# Editing an antibody Fv against a DUF3221 protein

The target was a DUF3221 domain-containing protein from Flavobacteriaceae.

Target sequence: MKAKLIIIAIAFLSLTSFTTTETLVVSGVYKGVVEYDYVFAVAEEGAKENMLFQYVSEEALESFDLESDDYVGSQFTVTYEKTTEMSEDEEGNEIEIQVLTITGLELND

Starting Fv, numbered sequentially along each chain: VH: EVQLVQSGAEVKKPGASVKVSCKASGYTSTSRYVHWVRQAPGQGLEWIGGIIPRDGNTIYRRKFQGRVTMTADTSTSTVYMELSSLRSEDTAVYYCARVRQRYLAYWGQGTLVTVSS VL: DVQVTQSPSSLSASVGDRVTITCRSSQSLLGILGINGLSWYLHKPGKAPQLLIYEASKRASGVPDRFSGSGSGTDFTLTISSLQPEDFATYYCMQLSSEQTTFGQGTKVEIK

Structure prediction before any mutation:
Amino acid sequence: MKAKLIIIAIAFLSLTSFTTTETLVVSGVYKGVVEYDYVFAVAEEGAKENMLFQYVSEEALESFDLESDDYVGSQFTVTYEKTTEMSEDEEGNEIEIQVLTITGLELND
Amino acid sequence: EVQLVQSGAEVKKPGASVKVSCKASGYTSTSRYVHWVRQAPGQGLEWIGGIIPRDGNTIYRRKFQGRVTMTADTSTSTVYMELSSLRSEDTAVYYCARVRQRYLAYWGQGTLVTVSS
Amino acid sequence: DVQVTQSPSSLSASVGDRVTITCRSSQSLLGILGINGLSWYLHKPGKAPQLLIYEASKRASGVPDRFSGSGSGTDFTLTISSLQPEDFATYYCMQLSSEQTTFGQGTKVEIK
């Protein structure tokens, strides 16, 4: 799984960007932090893949402190926000930045 | 409840090495950087580098590249910083600090290293 | 590389004064979520540094209400609304990227 963060430094006045946010829910096993991302293993219809979350809300961390190793291996229902910024470079190519923020955690046991 | 406890003060001669330990008490992530920061007398805080204990990955400030080595022992929840070829300007208080999200939330008590003839 | 620069380098103040310290970053610290990756620390001789403010404006647990942070992008401010005797210290802003930590040079707040 490749975590992809594209930061576009706008040195001049570009007006071609859009940001959308949607709320989603997934169930998965907490794998810990890799670099700065919170990693969950998600199983969906015969596939297992890691999901990487860049942020966790303060409320969620107060409930389950994912900065602790205590929850590695635990199953959670994860409520999160997906924020997508779409823009174009000077050549008209589409540039996408996607950030996942955990906003709620429920322990599945 | 998380605490970082560092090894005691050291007095060293120029040219020697020093190895400072930083032991986590309570729960800490092994997947976040533990950074080392120092303050020499009359100076500001200076970042030295960091280590991710789980896999041993390190990043060092260029100034210290070649003189600093950071290691970790996850079985004892301890990280180490070794600084070699010591000079008098390496006299400082050395701190370990653990990252929470994107800030240094937990700090050790500091270790004074004095380098003198 | 990202550099952060504080102003002033030092100041003298009395108990009860309002103190303002600024931090300027060479690159924007504003992320896609409107989150600024800047934190403020208090440091006293013989003690470990103490986190005061994270994400530019959020007060760390146990930090008194007189401490507040503001700003976005490249310009940030730490404000102490009514200076107390325990607030005489050196203050640092800091940014942390995936590969580096950069401290400001510090602002020493001294008793007048």
């Amino acid at each position: 799984m490749k975590a992809k963060l594209i930061i576009i430094a706008i040195a001049f006045l570009s007006l071609t960007s859009f940001t959308t946010t949607e709320t989603l829910v997934v169930s998965g096993v907490y794998k810990g932090v890799v670099e700065y991302d919170y990693v969950f293993a998600v199983a969906e219809e015969g596939a297992k893949e890691n999901m990487l979350f860049q942020y966790v809300s303060e409320e969620a961390l107060e409930s389950f402190d994912l900065e602790s190793d205590d929850y590695v291996g635990s199953q959670f229902t994860v409520t999160y926000e997906k924020t997508t910024e779409m823009s174009e470079d000077e050549e008209g190519n589409e540039i996408e930045i996607q950030v996942l923020t955990i906003t709620g955690l429920e322990l599945n046991d | 409840e998380v605490q970082l406890v560092q090894s005691g003060a050291e007095v060293k001669k120029p040219g020697a090495s020093v190895k400072v330990s930083c032991k986590a008490s309570g729960y800490t992530s092994t997947s976040r950087y533990v950074h080392w920061v120092r303050q020499a007398p009359g100076q500001g805080l200076e970042w030295i580098g960091g280590i991710i204990p789980r896999d041993g990955n390190t990043i060092y400030r260029r100034k210290f590249q070649g003189r600093v080595t950071m290691t970790a022992d996850t079985s004892t929840s301890t990280v180490y910083m070794e600084l070699s070829s010591l000079r008098s300007e390496d006299t400082a208080v050395y701190y370990c600090a653990r990252v929470r999200q994107r800030y240094l939330a937990y700090w050790g008590q500091g270790t004074l290293v004095t380098v003198s003839s | 590389d990202v550099q952060v620069t504080q102003s002033p380098s030092s100041l003298s103040a009395s108990v009860g004064d309002r103190v303002t310290i600024t931090c300027r970053s060479s690159q924007s610290l504003l992320g896609i979520l409107g989150i600024n990756g800047l934190s403020w620390y208090l440091h006293k001789p013989g003690k470990a540094p103490q986190l005061l403010i994270y994400e530019a404006s959020k007060r760390a647990s146990g930090v008194p209400d007189r401490f507040s942070g503001s700003g976005s992008g490249t310009d940030f401010t730490l404000t102490i609304s009514s200076l107390q005797p325990e607030d005489f210290a050196t203050y640092y802003c800091m940014q942390l990227s995936s590969e580096q930590t950069t401290f400001g040079q510090g602002t020493k707040v001294e008793i007048k």

All structures and outcomes below are computed predictions, untested by experiment.

## Step 1. Heavy Tyr27Gly and Arg100Leu

Heavy Tyr27 lay against target Asp70, while heavy Arg100 formed a salt bridge with target Asp65 and touched Glu67. The variant underperformed the starting design in silico and was discarded. It could not be placed reliably on the target, but removing a positive charge from this acidic patch was a plausible cost.

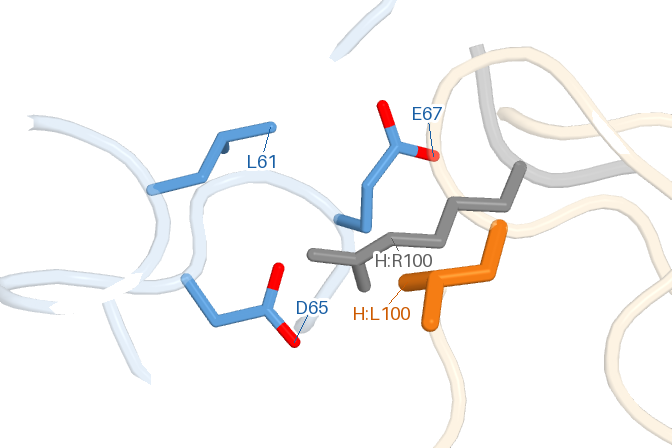
Heavy Arg100Leu is overlaid on the earlier pose near target Leu61, Asp65 and Glu67, with the old side chain gray, the new one orange and target residues blue. Dashes in these pictures mark polar contacts in a single prediction; the text follows the consensus of the predictions, so the two can differ.

## Step 2. Heavy Tyr33Trp and Ile52Val

Heavy Tyr33 rested on target Tyr36, and heavy Ile52 had no consistent contact. Together the edits were predicted to stabilize the complex, making this the best design so far.

Trp33 covered target Glu35 as well as Tyr36, while Val52 only grazed Glu35. Heavy Thr28 gained hydrogen bonds to target Asp69, and heavy Ser31 shifted from target Val33 to Val34. The broader indole ring may have fitted better, although neither edit was tested alone.

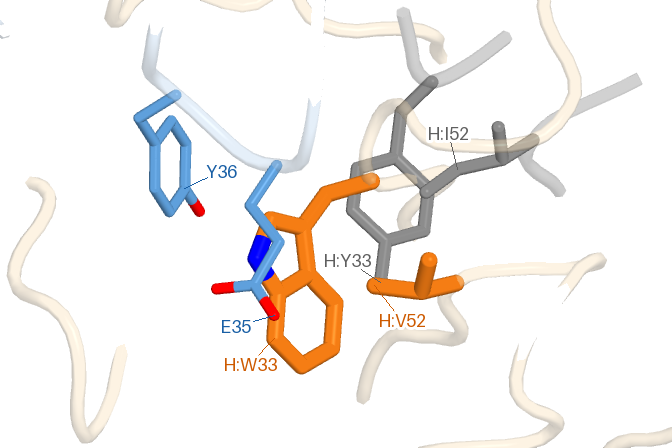
Heavy Tyr33Trp and Ile52Val are shown with target Glu35 and Tyr36.

## Step 3. Heavy Trp33Tyr and light Ser97Leu

Heavy Trp33 spanned target Glu35 and Tyr36; light Ser97 had no regular target partner. The variant was a much poorer predicted binder than the step 2 design and was dropped.

Tyr33 only brushed target Tyr36, and heavy Arg102 lost its salt bridge to target Asp37 and its contact with Tyr55. Leu97 found no lasting contact, so any effect it had was probably indirect.

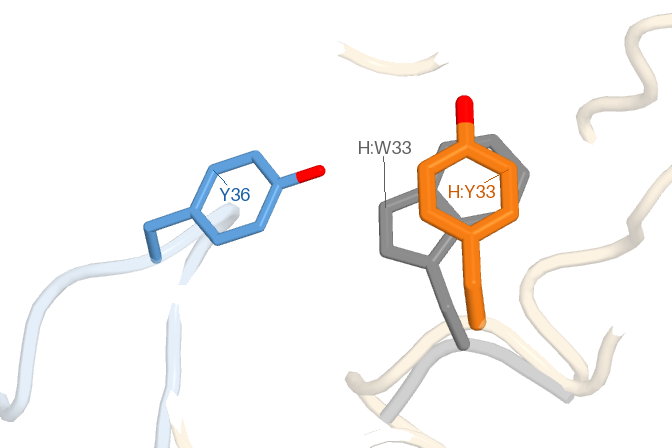
Heavy Trp33Tyr appears beside target Tyr36, with the old binder overlaid on the new pose.

## Step 4. Heavy Gln101Pro and light Leu96Tyr

The backbone of heavy Gln101 hydrogen-bonded to target Glu67, and light Leu96 leaned on target Tyr36. The modelled interaction became much weaker, and neither edit was kept. No dependable arrangement emerged. Proline lacks a backbone NH to donate, and tyrosine may have been too bulky.

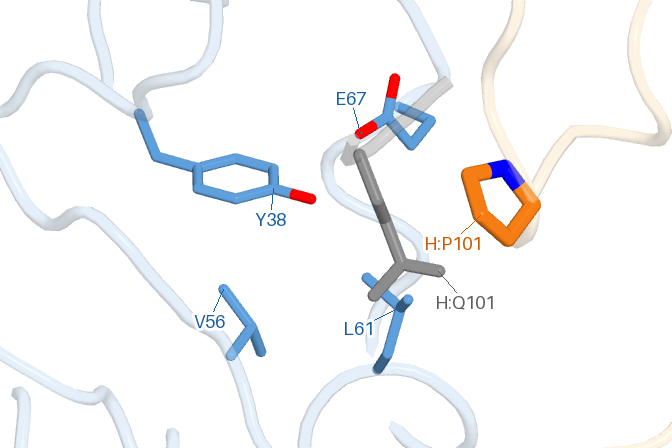
Heavy Gln101Pro is overlaid on the earlier pose near target Tyr38, Val56, Leu61 and Glu67.

## Step 5. Heavy Arg100Asn and light Ile35Met

Heavy Arg100 engaged target Asp65 and Glu67, while light Ile35 touched target Tyr55. These edits were expected to hurt greatly and were rejected. The binding geometry was uncertain; the lost charge or methionine's flexibility could have contributed.

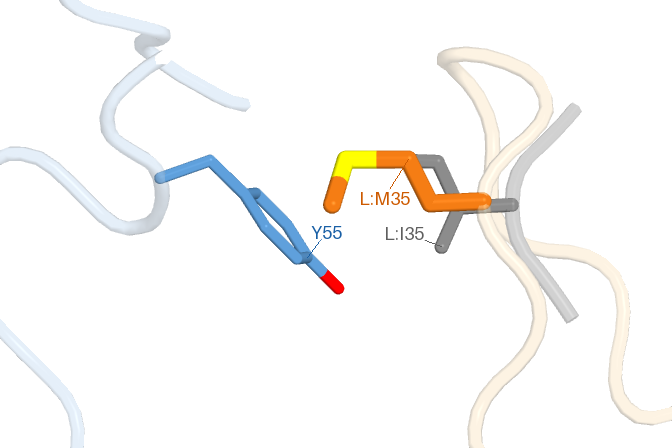
Light Ile35Met is overlaid on the earlier pose beside target Tyr55.

## Step 6. Heavy Ser31Gly and Trp33Tyr

Heavy Ser31 touched target Val34 and shared a backbone hydrogen bond with Glu35; heavy Trp33 covered target Glu35 and Tyr36. Predicted binding was essentially unchanged, so the step 2 design stayed.

Gly31 preserved the backbone bond, which needs no side chain, and Tyr33 kept tryptophan's partners. Heavy Ser29 replaced Thr28 in bonding to target Asp69, suggesting a compensating loop shift.

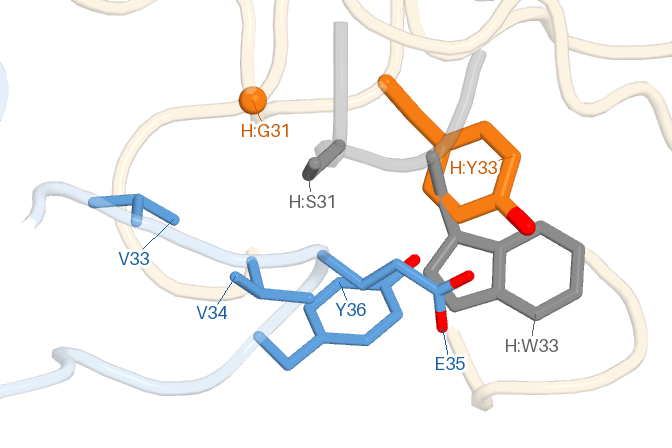
Heavy Ser31Gly and Trp33Tyr are shown with target Val33, Val34, Glu35 and Tyr36.

## Step 7. Heavy Arg102Lys and light Ile32Leu

Heavy Arg102 lay against target Tyr36 and Tyr55 and paired with Asp37. Light Ile32 contacted target Thr83, Glu85 and Val99. The edits were predicted to destabilize the complex severely and were discarded. No trustworthy placement was found, but both edits preserved charge, so side-chain shape probably mattered.

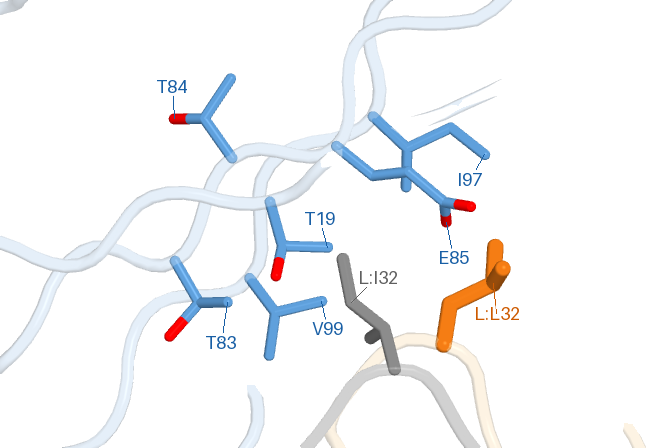
Light Ile32Leu is overlaid on the earlier pose near target Thr83, Glu85, Ile97 and Val99.

## Step 8. Heavy Trp33Tyr and light Ile32Leu

Heavy Trp33 met target Glu35 and Tyr36, and light Ile32 met target Thr83, Glu85 and Val99. This pair underperformed badly in silico and was not retained.

Tyr33 held the same partners, but Leu32 merely skimmed target Ile97, Gln98 and Val99, and heavy Arg102 left target Tyr55. In this setting, isoleucine's branching may have suited the target strands better.

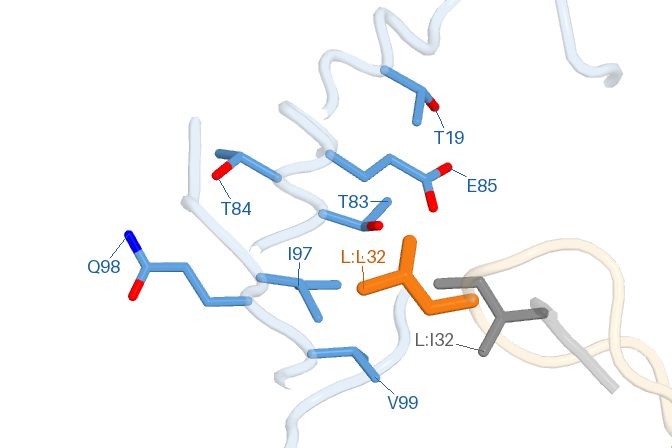
Light Ile32Leu is shown with target Thr83, Glu85, Ile97, Gln98 and Val99.

## Step 9. Heavy Ser29Gly and Arg100Gly, light Leu96Asp and Ser97Arg

Heavy Ser29 grazed target Val33 and Asp69, and heavy Arg100 engaged target Asp65 and Glu67. Light Leu96 touched target Tyr36, while light Ser97 had no stable contact. The result was a far poorer predicted binder and was set aside.

Its contacts could not be assigned. Losing arginine and placing aspartate beside an aromatic ring were both plausible penalties on this acidic surface.

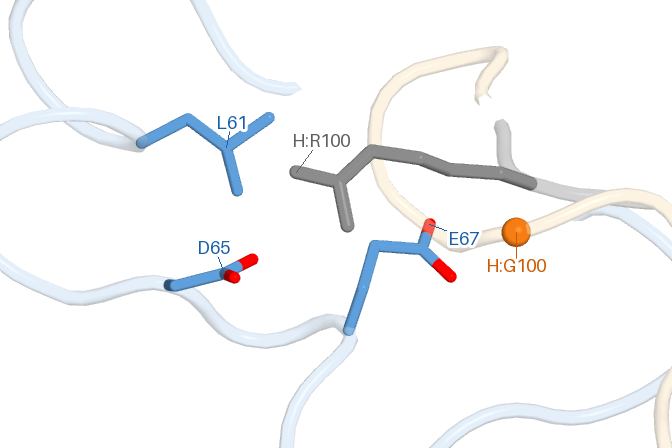
Heavy Arg100Gly is overlaid on the earlier pose near target Leu61, Asp65 and Glu67.

## Step 10. Heavy Ser31Gly and light Asn36Leu

Heavy Ser31 contacted target Val34 and the Glu35 backbone, whereas light Asn36 had no persistent partner. The modelled interaction grew stronger, and both edits joined the best design so far.

Gly31 kept the backbone bond, and heavy Arg54 bonded to the target Val33 backbone, though heavy Thr28 released target Asp69. Light Leu36, light Glu55 and heavy Gln101 now gathered against target Tyr55. Burial of that ring by leucine was an attractive explanation, but the edit was never isolated.

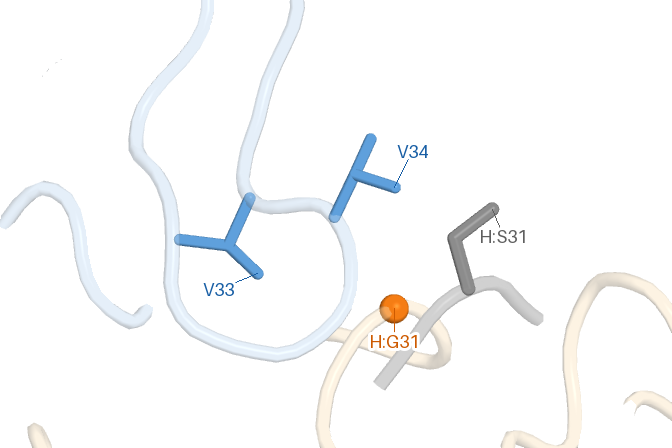
Heavy Ser31Gly is shown with target Val33 and Val34.

## Step 11. Heavy Arg32Lys, light Leu33Met, Glu55Trp and Leu96Val

Heavy Arg32 touched target Val33 and Tyr36, paired with Glu67, and hydrogen-bonded to Tyr38 and the Glu35 and Tyr36 backbones. Light Leu33 met target Gln54 and Val99, light Glu55 bonded to target Tyr55, and light Leu96 touched target Tyr36. The combination was expected to hurt substantially, leaving the step 10 design in place.

Lys32 retained the salt bridge and Tyr38 bond but lost the backbone bonds, probably because an amine cannot match guanidinium's spread of donors. Met33 kept only target Val99, Trp55 touched target Tyr55 without hydrogen bonding, and Val96 still reached target Tyr36.

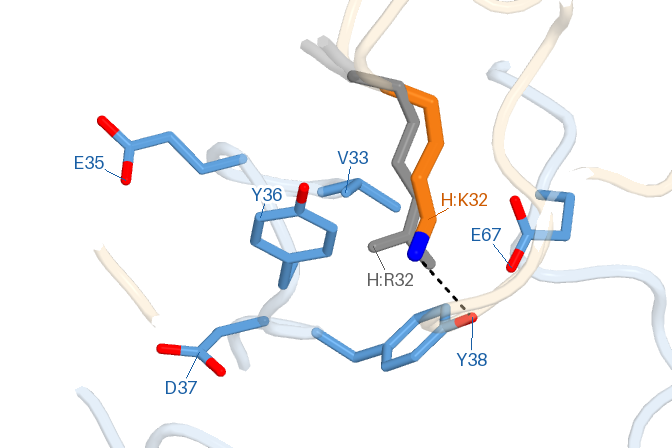
Heavy Arg32Lys is shown with target Val33, Glu35, Tyr36, Asp37, Tyr38 and Glu67.

## Step 12. Heavy Gly31Ser and Trp33Tyr, light Gly31Ser and Ile32Leu

Heavy Gly31 bonded to the target Glu35 backbone, and heavy Trp33 covered target Glu35 and Tyr36. Light Gly31 brushed target Glu85 and Ile97; light Ile32 touched target Thr83 and bonded to Glu85. The variant performed about equally in silico and was not adopted.

Both serines made only glancing contacts, Tyr33 kept the same partners, and Leu32 settled on target Val99. Heavy Arg32 lost its bonds to the target backbone, perhaps offset by a salt bridge from light Lys58 to target Glu58. The edits from step 8 thus seemed to depend on context.

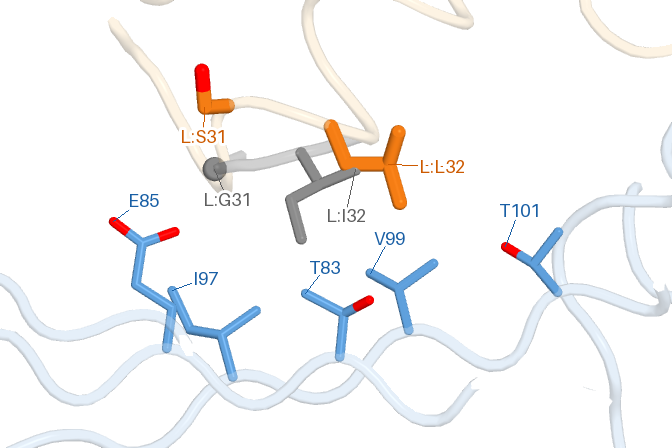
Light Ile32Leu and Gly31Ser are shown with target Thr83, Glu85, Ile97 and Val99.

## Step 13. Heavy Ser29His and light Gly31Tyr

Heavy Ser29 lightly contacted target Val33, Glu67 and Asp69, as light Gly31 did target Glu85 and Ile97. The edits were predicted to destabilize the complex and were dropped. Yet His29 pressed against target Val33, Glu67 and Ser68, and the Tyr31 backbone bonded to target Glu85. These contacts did not explain the decline.

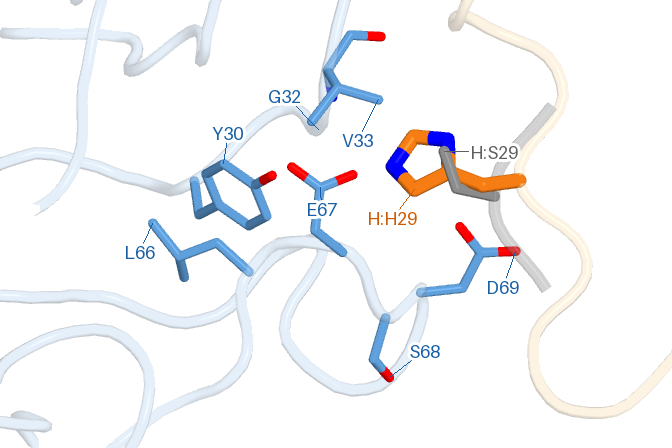
Heavy Ser29His is shown with target Val33, Glu67, Ser68 and Asp69.

## Step 14. Heavy Asn57Lys, light Gly31Ser, Leu96Ile and Glu99Asp

Heavy Asn57 grazed target Glu35, and light Gly31 grazed target Glu85 and Ile97. Light Leu96 rested on target Tyr36; light Glu99 lacked a regular partner. This variant outperformed the step 10 design in silico and became the best design so far.

Lys57 formed a salt bridge with target Glu35, and the light Ser31 backbone bonded to target Glu85. Ile96 stayed on target Tyr36, while Asp99 remained unengaged. The new charge pair may have helped, although its share could not be separated.

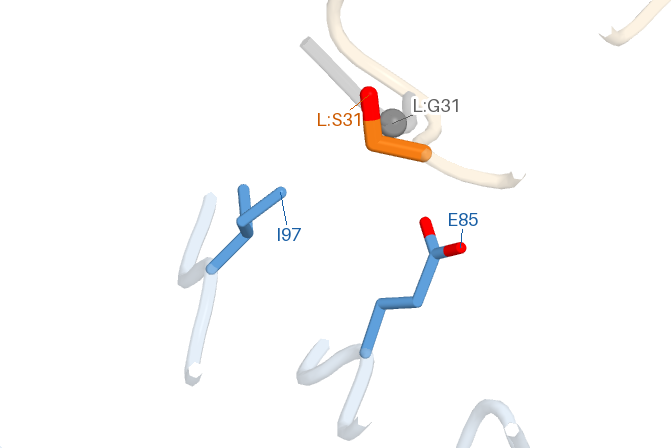
Light Gly31Ser is shown with target Glu85 and Ile97.

## Step 15. Heavy Arg100Ser and light Ser31Lys

Heavy Arg100 lay against target Glu67, and the light Ser31 backbone bonded to target Glu85. The modelled interaction weakened sharply, and the edits were rejected.

Ser100 hydrogen-bonded to target Glu67 but supplied no charge. Lys31 only brushed target Ile97, and light positions 31 and 32 lost their bonds to target Glu85, suggesting a displaced loop.

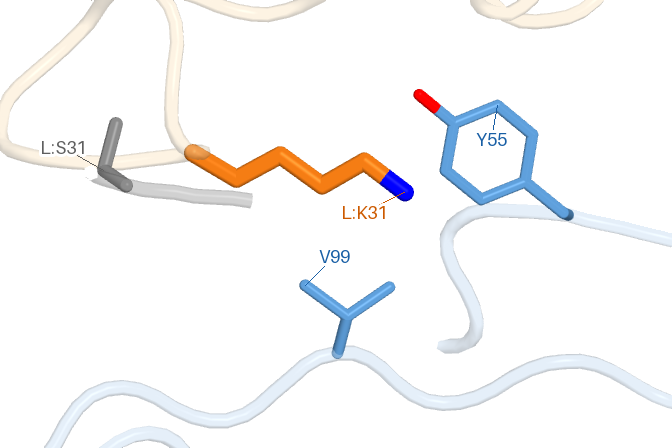
Light Ser31Lys appears with target Tyr55 and Val99, with the old binder overlaid on the new pose.

## The final design

The step 14 design was best overall, a far better predicted binder than the start, with an interface modelled at moderate confidence. It carried heavy Ser31Gly, Tyr33Trp, Ile52Val and Asn57Lys, and light Gly31Ser, Asn36Leu, Leu96Ile and Glu99Asp.

Final Fv: VH: EVQLVQSGAEVKKPGASVKVSCKASGYTSTGRWVHWVRQAPGQGLEWIGGIVPRDGKTIYRRKFQGRVTMTADTSTSTVYMELSSLRSEDTAVYYCARVRQRYLAYWGQGTLVTVSS VL: DVQVTQSPSSLSASVGDRVTITCRSSQSLLSILGILGLSWYLHKPGKAPQLLIYEASKRASGVPDRFSGSGSGTDFTLTISSLQPEDFATYYCMQISSDQTTFGQGTKVEIK

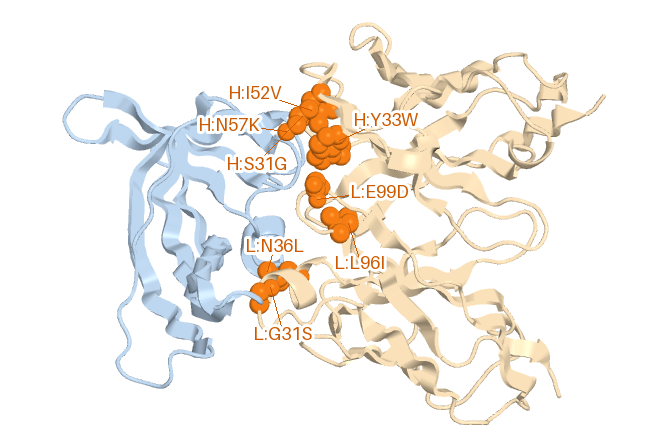
The final complex shows the target in pale blue, the binder in pale orange and the changed side chains as orange spheres.

## What the predictions favored

The predictions favored positive side chains facing the target's acids: heavy Arg32, Arg98 and Arg100 at Glu67, and heavy Lys57 at Glu35. They also favored covering target Tyr36 with heavy Trp33, heavy Arg102 and light Ile96, and target Tyr55 with heavy Gln101, heavy Arg102 and light Leu36. Aliphatic light Ile32 and Leu33 suited the strands around target Val99, while small residues at position 31 of each chain accommodated backbone hydrogen bonds.

The clearest edit to avoid was replacing heavy Arg100, since every such variant underperformed. Lysine at heavy 32 or 102, proline at heavy 101, large residues at light 31, and tyrosine or aspartate at light 96 also appeared only in poorer predicted binders, though always alongside other edits.